The target is a (2Fe-2S)-binding protein from Pseudomonadota.

Target sequence: MTEKSFVAVAKVEDVPPGGKLVVEVNGVSVILCNTLDRVFAVRNLCSHAYETLECGRLRNGWISCPVHGARFDLETGDPINPPATMPIQTYEVRIVGDTIEVLA

Starting nanobody, numbered sequentially along the chain: EVQLVESGGGVVQPGGSLRLSCAASGFTISDYAMYWYRQAAGIERELIAYITRSGRLNYVDSVKGRFTISRDNSENTMYLQMNSLRAEDTGLYYCARIPPDPGRHVYEGEIKVHWGQGTLVTVSS

Here is the predicted structure of the unmutated complex.
Amino acid sequence: MTEKSFVAVAKVEDVPPGGKLVVEVNGVSVILCNTLDRVFAVRNLCSHAYETLECGRLRNGWISCPVHGARFDLETGDPINPPATMPIQTYEVRIVGDTIEVLA
Amino acid sequence: EVQLVESGGGVVQPGGSLRLSCAASGFTISDYAMYWYRQAAGIERELIAYITRSGRLNYVDSVKGRFTISRDNSENTMYLQMNSLRAEDTGLYYCARIPPDPGRHVYEGEIKVHWGQGTLVTVSS
Repeated sequence: MTEKSFVAVAKVEDVPPGGKLVVEVNGVSVILCNTLDRVFAVRNLCSHAYETLECGRLRNGWISCPVHGARFDLETGDPINPPATMPIQTYEVRIVGDTIEVLA
Repeated sequence: EVQLVESGGGVVQPGGSLRLSCAASGFTISDYAMYWYRQAAGIERELIAYITRSGRLNYVDSVKGRFTISRDNSENTMYLQMNSLRAEDTGLYYCARIPPDPGRHVYEGEIKVHWGQGTLVTVSS
């Protein structure tokens, strides 16, 4: 396996509760989501519609795809409801000082 | 002890104005980004405006041009000036402080938000 490292991607102040922020991590589009008093990081690509997620709804630990409303659990990446059947990639998050880092 | 106390809410007619205050204690407000949220009955809290540590201002589209966030560091207080109020602005208004503290600390994705208790704004004829 290729060793992963934490990459600084954003300031905490720009991802407040209910907030979403799209960042690039090693050439991959990742969306940061603040829900349930935590920041989650998942690939910014719906596994069903192959659309980006920044216009989706963020609630209670899940994000929806804006095209067909498929919801994904932000901790696991697993789809919650049809039409999606495949998970999306998740990334480990840590916060160091005022900076959000993603393990990639 | 970190504490946030909102005040200035009340009943106002459409088109009216209110000025909300968020008095902070236990920390210096200029060391943190500070946020205004509101919550209508039966709806999740929504962000409406914030001011960063550096003083950059941000507003959601529904309040842009009508609301103005500011802070007075000598009074350790943040304000929300609300003009041209509409019925849809009715709700409980909260201020919030979000970590991190300026110090060196590692969190595993958790963000502890300090909330005030809220001040009620009612816009009705």

Every structure and binding outcome here is computed rather than measured.

## Design 1: P100V and I111V

Q: In the binder's CDR3, P100 rests against target V12, G97 and D98. Binder I111 touches target V39 and I95 and forms a backbone hydrogen bond with D37. So if I introduce P100V and I111V, does predicted binding go down?

A: No, it goes up, and this becomes the working design. V100 still touches target G97 and D98, V111 keeps only the backbone bond, and binder V106 now meets target R94. The loop may settle more comfortably, though this pair cannot tell us which replacement helps.

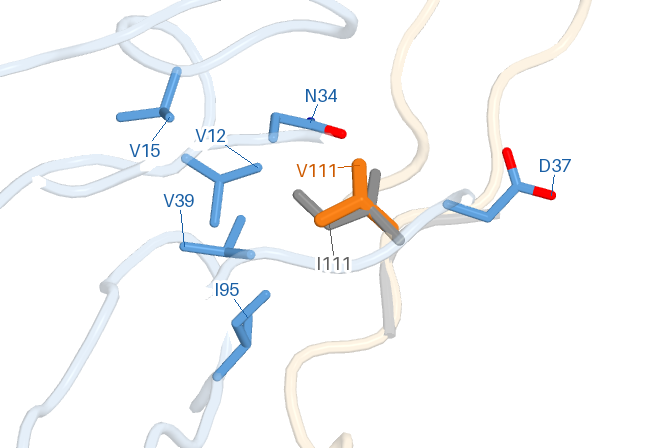
I111V near target D37, V39 and I95, with the old side chain gray, the new one orange and target residues blue. In every panel, a dashed line is a polar contact in that particular model; the discussion ignores those that don't recur across predictions.

## Design 2: Y35K and I98V

Q: Y35 in CDR1 hydrogen-bonds to the backbone of target E13 and lies against E13 and P16. I98 in CDR3 also touches that proline. If we introduce Y35K and I98V, should we expect the binder to improve?

A: No, expect a steep decline. No reliable bound arrangement emerges. Lysine lacks the flat ring and valine is shorter than isoleucine, so together they may leave target P16 poorly covered.

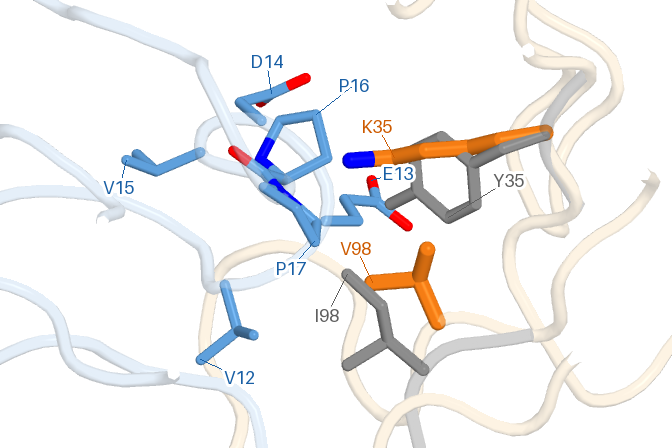
Y35K and I98V, overlaid on the working design's pose, near target E13, P16 and P17.

## Design 3: Y35I and H105L

Q: Binder Y35 holds target E13 and P16, while H105 in CDR3 only grazes target I95, V96 and G97. Should Y35I with H105L be avoided?

A: Yes, predicted binding drops sharply, and the binder cannot be placed with confidence. Isoleucine is hydrophobic but cannot supply tyrosine's hydrogen bond. That is a plausible cause, although H105L may contribute.

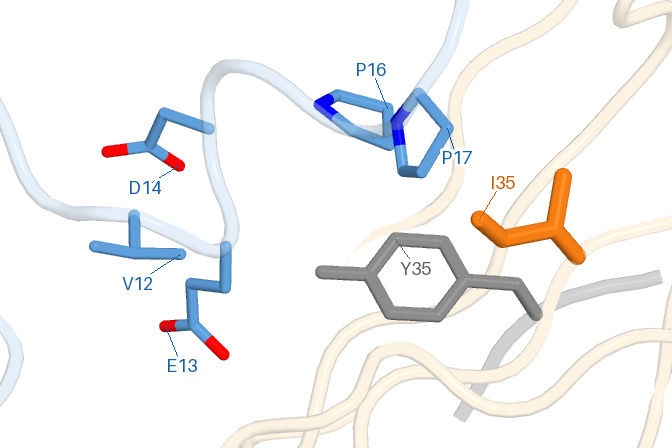
Y35I beside target E13, P16 and P17.

## Design 4: P102H and Y107F

Q: In CDR3, P102 brushes target G97, and Y107 leans on target I95 and shares a backbone hydrogen bond with it. What is the expected binding outcome of P102H and Y107F?

A: Probably unchanged binding, so we keep the working design. H102 is as peripheral as the proline, and F107 has no consistent partner. The tyrosine's contacts with target I95 appear dispensable here.

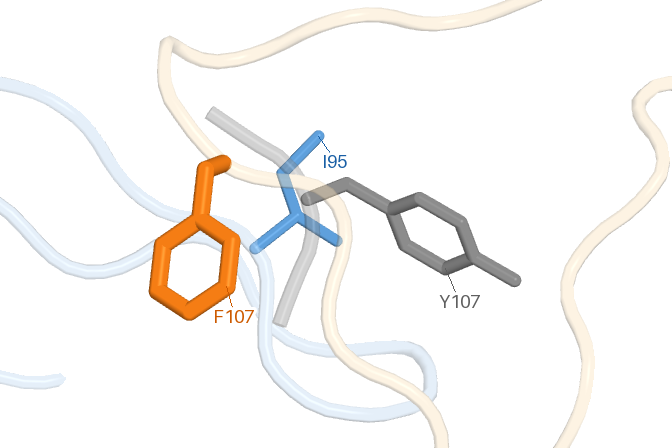
Y107F beside target I95.

## Design 5: T52Y

Q: T52 in CDR2 sits against target E13. How would you rate T52Y as a modification to the binder?

A: Very harmful, most likely. The prediction finds no convincing complex. With only one replacement, we can trace the loss to this position, where a large aromatic ring probably cannot fit the space that threonine occupies.

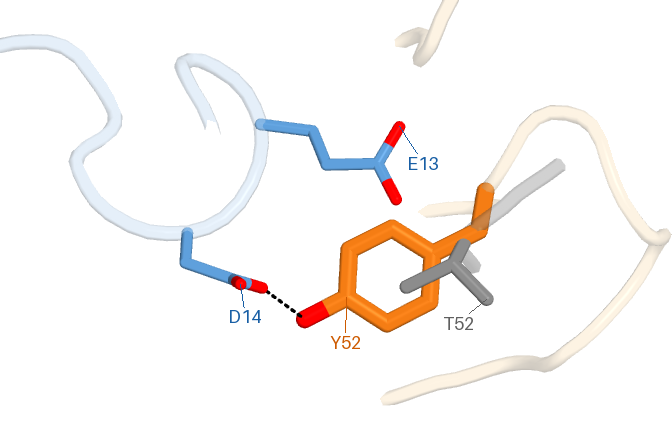
T52Y beside target E13 and D14.

## Design 6: I98M and P102L

Q: In CDR3, I98 touches target P16, and P102 skims target G97. So if I introduce I98M and P102L, does predicted binding go down?

A: No, it holds steady, and neither is kept. M98 reaches target V12 and E13 as well as P16, while L102 makes no lasting contact. Binder V106 gains a backbone bond to target I95, and binder V111 meets target V12. However, binder Y35, V100 and V106 lose their packing against target E13, D98 and R94, respectively. The gains and losses may cancel.

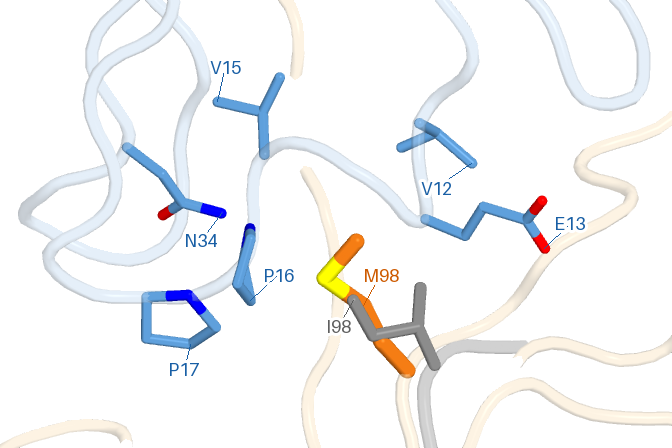
I98M near target V12, E13 and P16.

## Design 7: V111Q

Q: V111 in CDR3 holds target D37 through a hydrogen bond between backbones. If we introduce V111Q, should we expect the binder to improve?

A: No, expect a large decline, with no dependable binding geometry. The side chain evidently matters even where the bond uses the backbone. Isoleucine here touches target V39 and I95 in the starting design, suggesting a hydrophobic spot that would leave glutamine's amide short of polar partners.

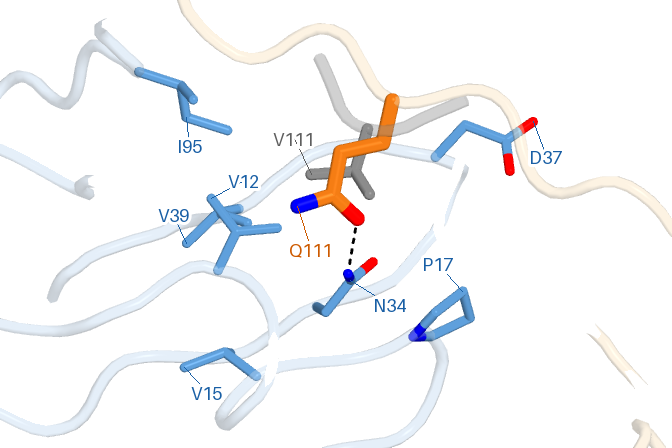
V111Q among target V12, D37, V39 and I95.

## Design 8: Y50N and V113I

Q: Y50 in CDR2 hydrogen-bonds to target D14, and V113 in CDR3 rests on target P17. Should Y50N with V113I be avoided?

A: Yes, modelled binding falls steeply, leaving the binder's placement uncertain. Isoleucine may crowd target P17, or the short, polar asparagine may be a poor substitute for tyrosine's bulk. The pair does not separate these explanations.

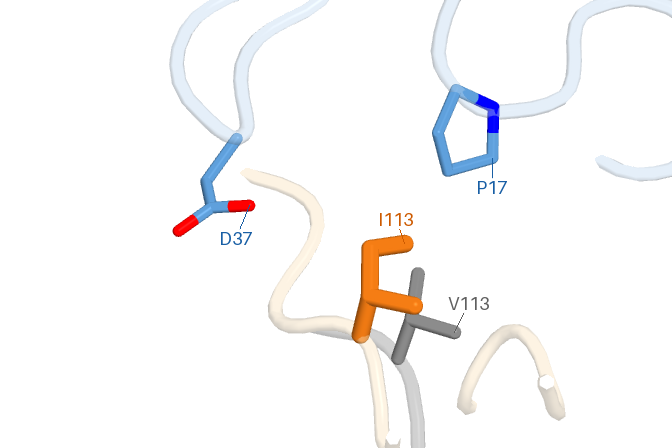
V113I beside target P17 and D37.

## Design 9: R53S

Q: R53 in CDR2 forms a salt bridge with target D98 but also lies near the positive target K11. What is the expected binding outcome of R53S?

A: Probably improved binding, and R53S joins the working design. Serine gives up the salt bridge and hydrogen-bonds to target E13. A short polar contact, together with relief from charge repulsion, plausibly outweighs the lost ion pair.

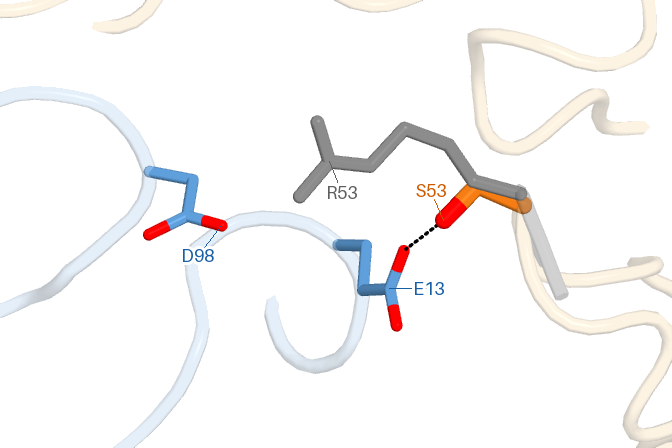
R53S near target E13 and D98.

## Design 10: R104E and H105V

Q: In CDR3, R104 shares a backbone hydrogen bond with target G97, while H105 hardly reaches target I95 and V96. How would you rate R104E with H105V?

A: Beneficial, most likely, and both are carried forward. E104 keeps the backbone bond, V105 nestles against target V96, and binder G109 adds a backbone bond to target V93. Valine favors extended backbones and may help the loop lie along this target strand, though the charge reversal could also contribute.

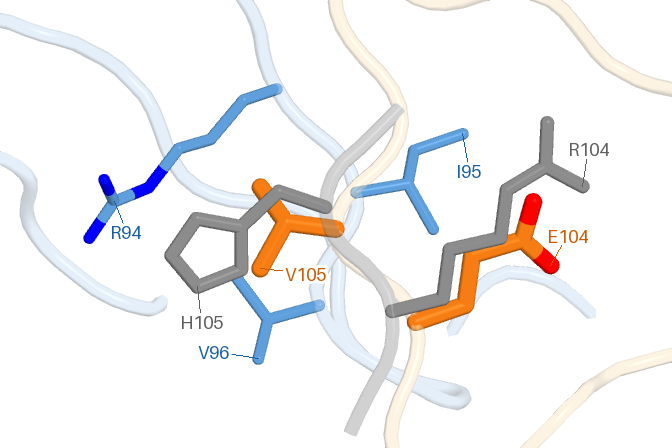
R104E and H105V alongside target R94, I95 and V96.

## Design 11: T52Y and G109Y

Q: Binder T52 touches target E13, and G109 in CDR3 makes backbone hydrogen bonds with target V39 and V93. So if I introduce T52Y and G109Y, does predicted binding go down?

A: Yes, it drops a long way, and no trustworthy pose remains. Glycine probably lets the backbones approach closely. But T52Y is very damaging alone, so we cannot judge G109Y separately.

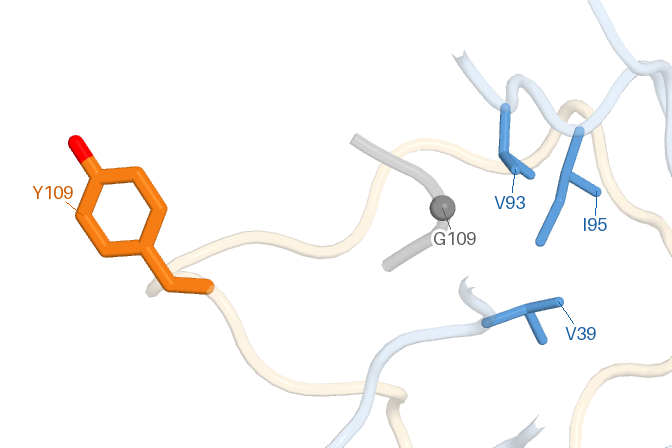
G109Y, overlaid on the working design's pose, near target V39, V93 and I95.

## Design 12: V100P

Q: V100 in CDR3 lies against target G97 and D98. If we introduce V100P, restoring the starting residue, should we expect the binder to improve?

A: No, expect a decline, so valine stays. Proline adds contact with target V12, and binder I98 reaches target P17, while binder E108 loses its salt bridge to target R38. Extra packing does not guarantee a better prediction, and proline's rigid ring may hold the loop in a less suitable shape.

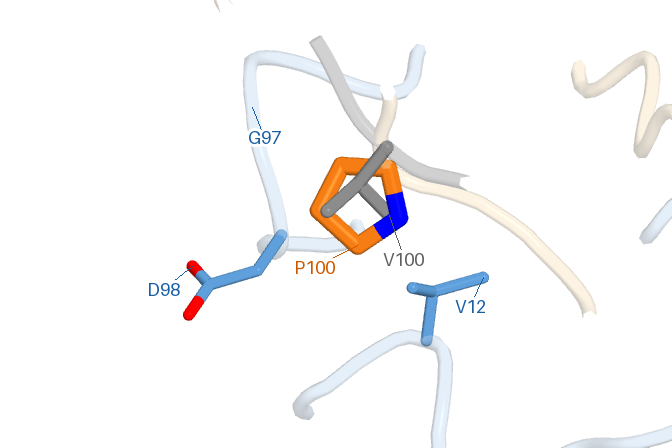
V100P near target V12, G97 and D98.

## Design 13: Y35F and Y107R

Q: Binder Y35 hydrogen-bonds to the backbone of target E13 and covers P16, while binder Y107 now leans on target R94. Should Y35F with Y107R be avoided?

A: Yes, expected binding drops heavily, with no well-defined complex. Phenylalanine keeps the ring but lacks the bonding hydroxyl, and arginine would bring a positive charge near target R94. Either or both could be responsible.

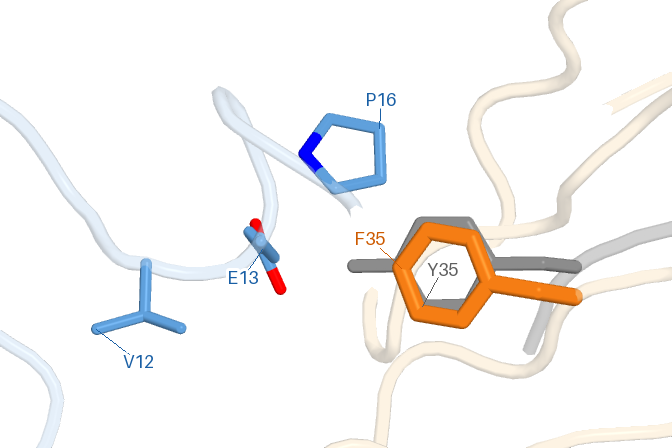
Y35F beside target V12, E13 and P16.

## Design 14: Y50M

Q: Y50 in CDR2 offers a hydrogen bond to target D14. What is the expected binding outcome of Y50M?

A: Probably unchanged binding, and the working design keeps tyrosine. M50 only brushes target E13, and binder E108 loses its salt bridge to target R38. Neither polar contact seems essential, so losing the D14 bond is unlikely to explain design 8 by itself.

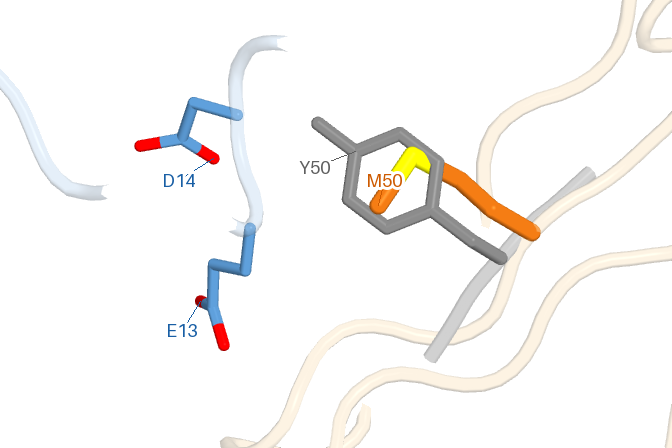
Y50M near target E13 and D14.

## Design 15: D101G and E110L

Q: In CDR3, D101 grazes target G97, and E110 makes only glancing contact with target D37, R38 and I95. How would you rate D101G with E110L?

A: Very harmful, most likely. G101 stays marginal and L110 settles against target R38, but binder S53 loses its hydrogen bond to target E13, and binder E108 its bridge to target R38. That bridge also disappears harmlessly in design 14, so the contacts explain this only partly. Glycine may loosen the loop, or the two acids may help support its shape.

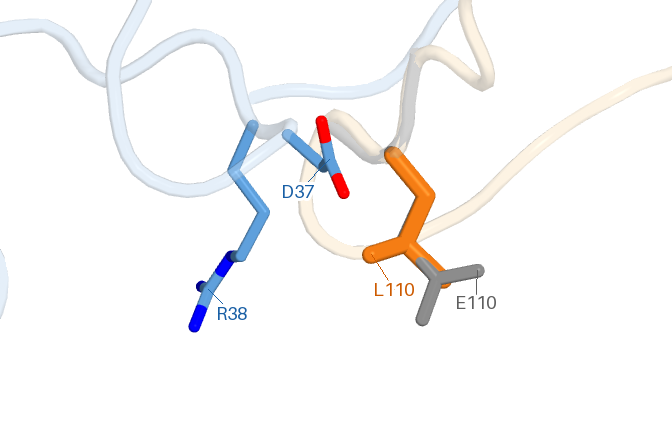
E110L beside target D37 and R38.

## Design 16: R56K

Q: R56 in CDR2 forms a salt bridge with target D14. So if I introduce R56K, does predicted binding go down?

A: No, it holds steady, and arginine stays. Lysine keeps the charge but finds no stable partner, and the bridge from binder E108 to target R38 is lost again. These ion pairs may add little because water competes for them.

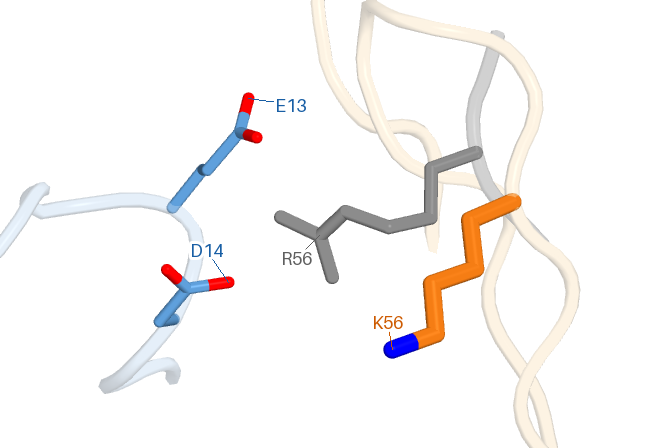
R56K near target E13 and D14.

## What the target wants

The best overall is design 10, which carries R53S, V100 in place of proline, R104E, H105V and I111V. It is predicted to bind far better than the start, with moderate confidence in the modelled interface.

Final sequence: EVQLVESGGGVVQPGGSLRLSCAASGFTISDYAMYWYRQAAGIERELIAYITSSGRLNYVDSVKGRFTISRDNSENTMYLQMNSLRAEDTGLYYCARIPVDPGEVVYEGEVKVHWGQGTLVTVSS

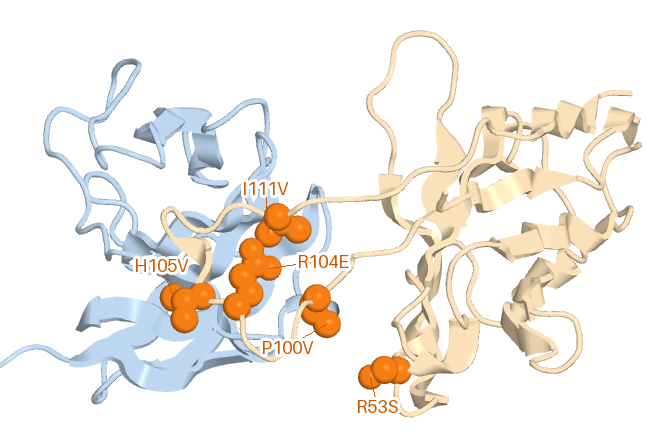
The final complex, with the target pale blue, the binder pale orange and side chains that differ from the start as orange spheres.

The predictions favor a binder that covers target P16 and P17 with aromatic and aliphatic side chains, here Y35, Y37, I98, V113 and W115. Tyrosine is the safest choice at binder position 35, offering both a ring and a hydrogen bond, although every alternative comes paired with another replacement. Facing target E13, small polar residues are favored: threonine at binder position 52 and serine at 53.

They also favor a CDR3 whose backbone bonds to target D37, V39, V93, I95 and G97. On the binder, valine is preferred to proline at 100 and to glutamine at 111, E104 and V105 help as a pair, and glycine is the prudent choice at 109. The polar contacts with target D14 and the salt bridge to target R38 look more negotiable.

The predictions argue against a bulky ring at binder position 52, a long polar side chain at 111, arginine at 53, and the pairs Y50N with V113I and D101G with E110L.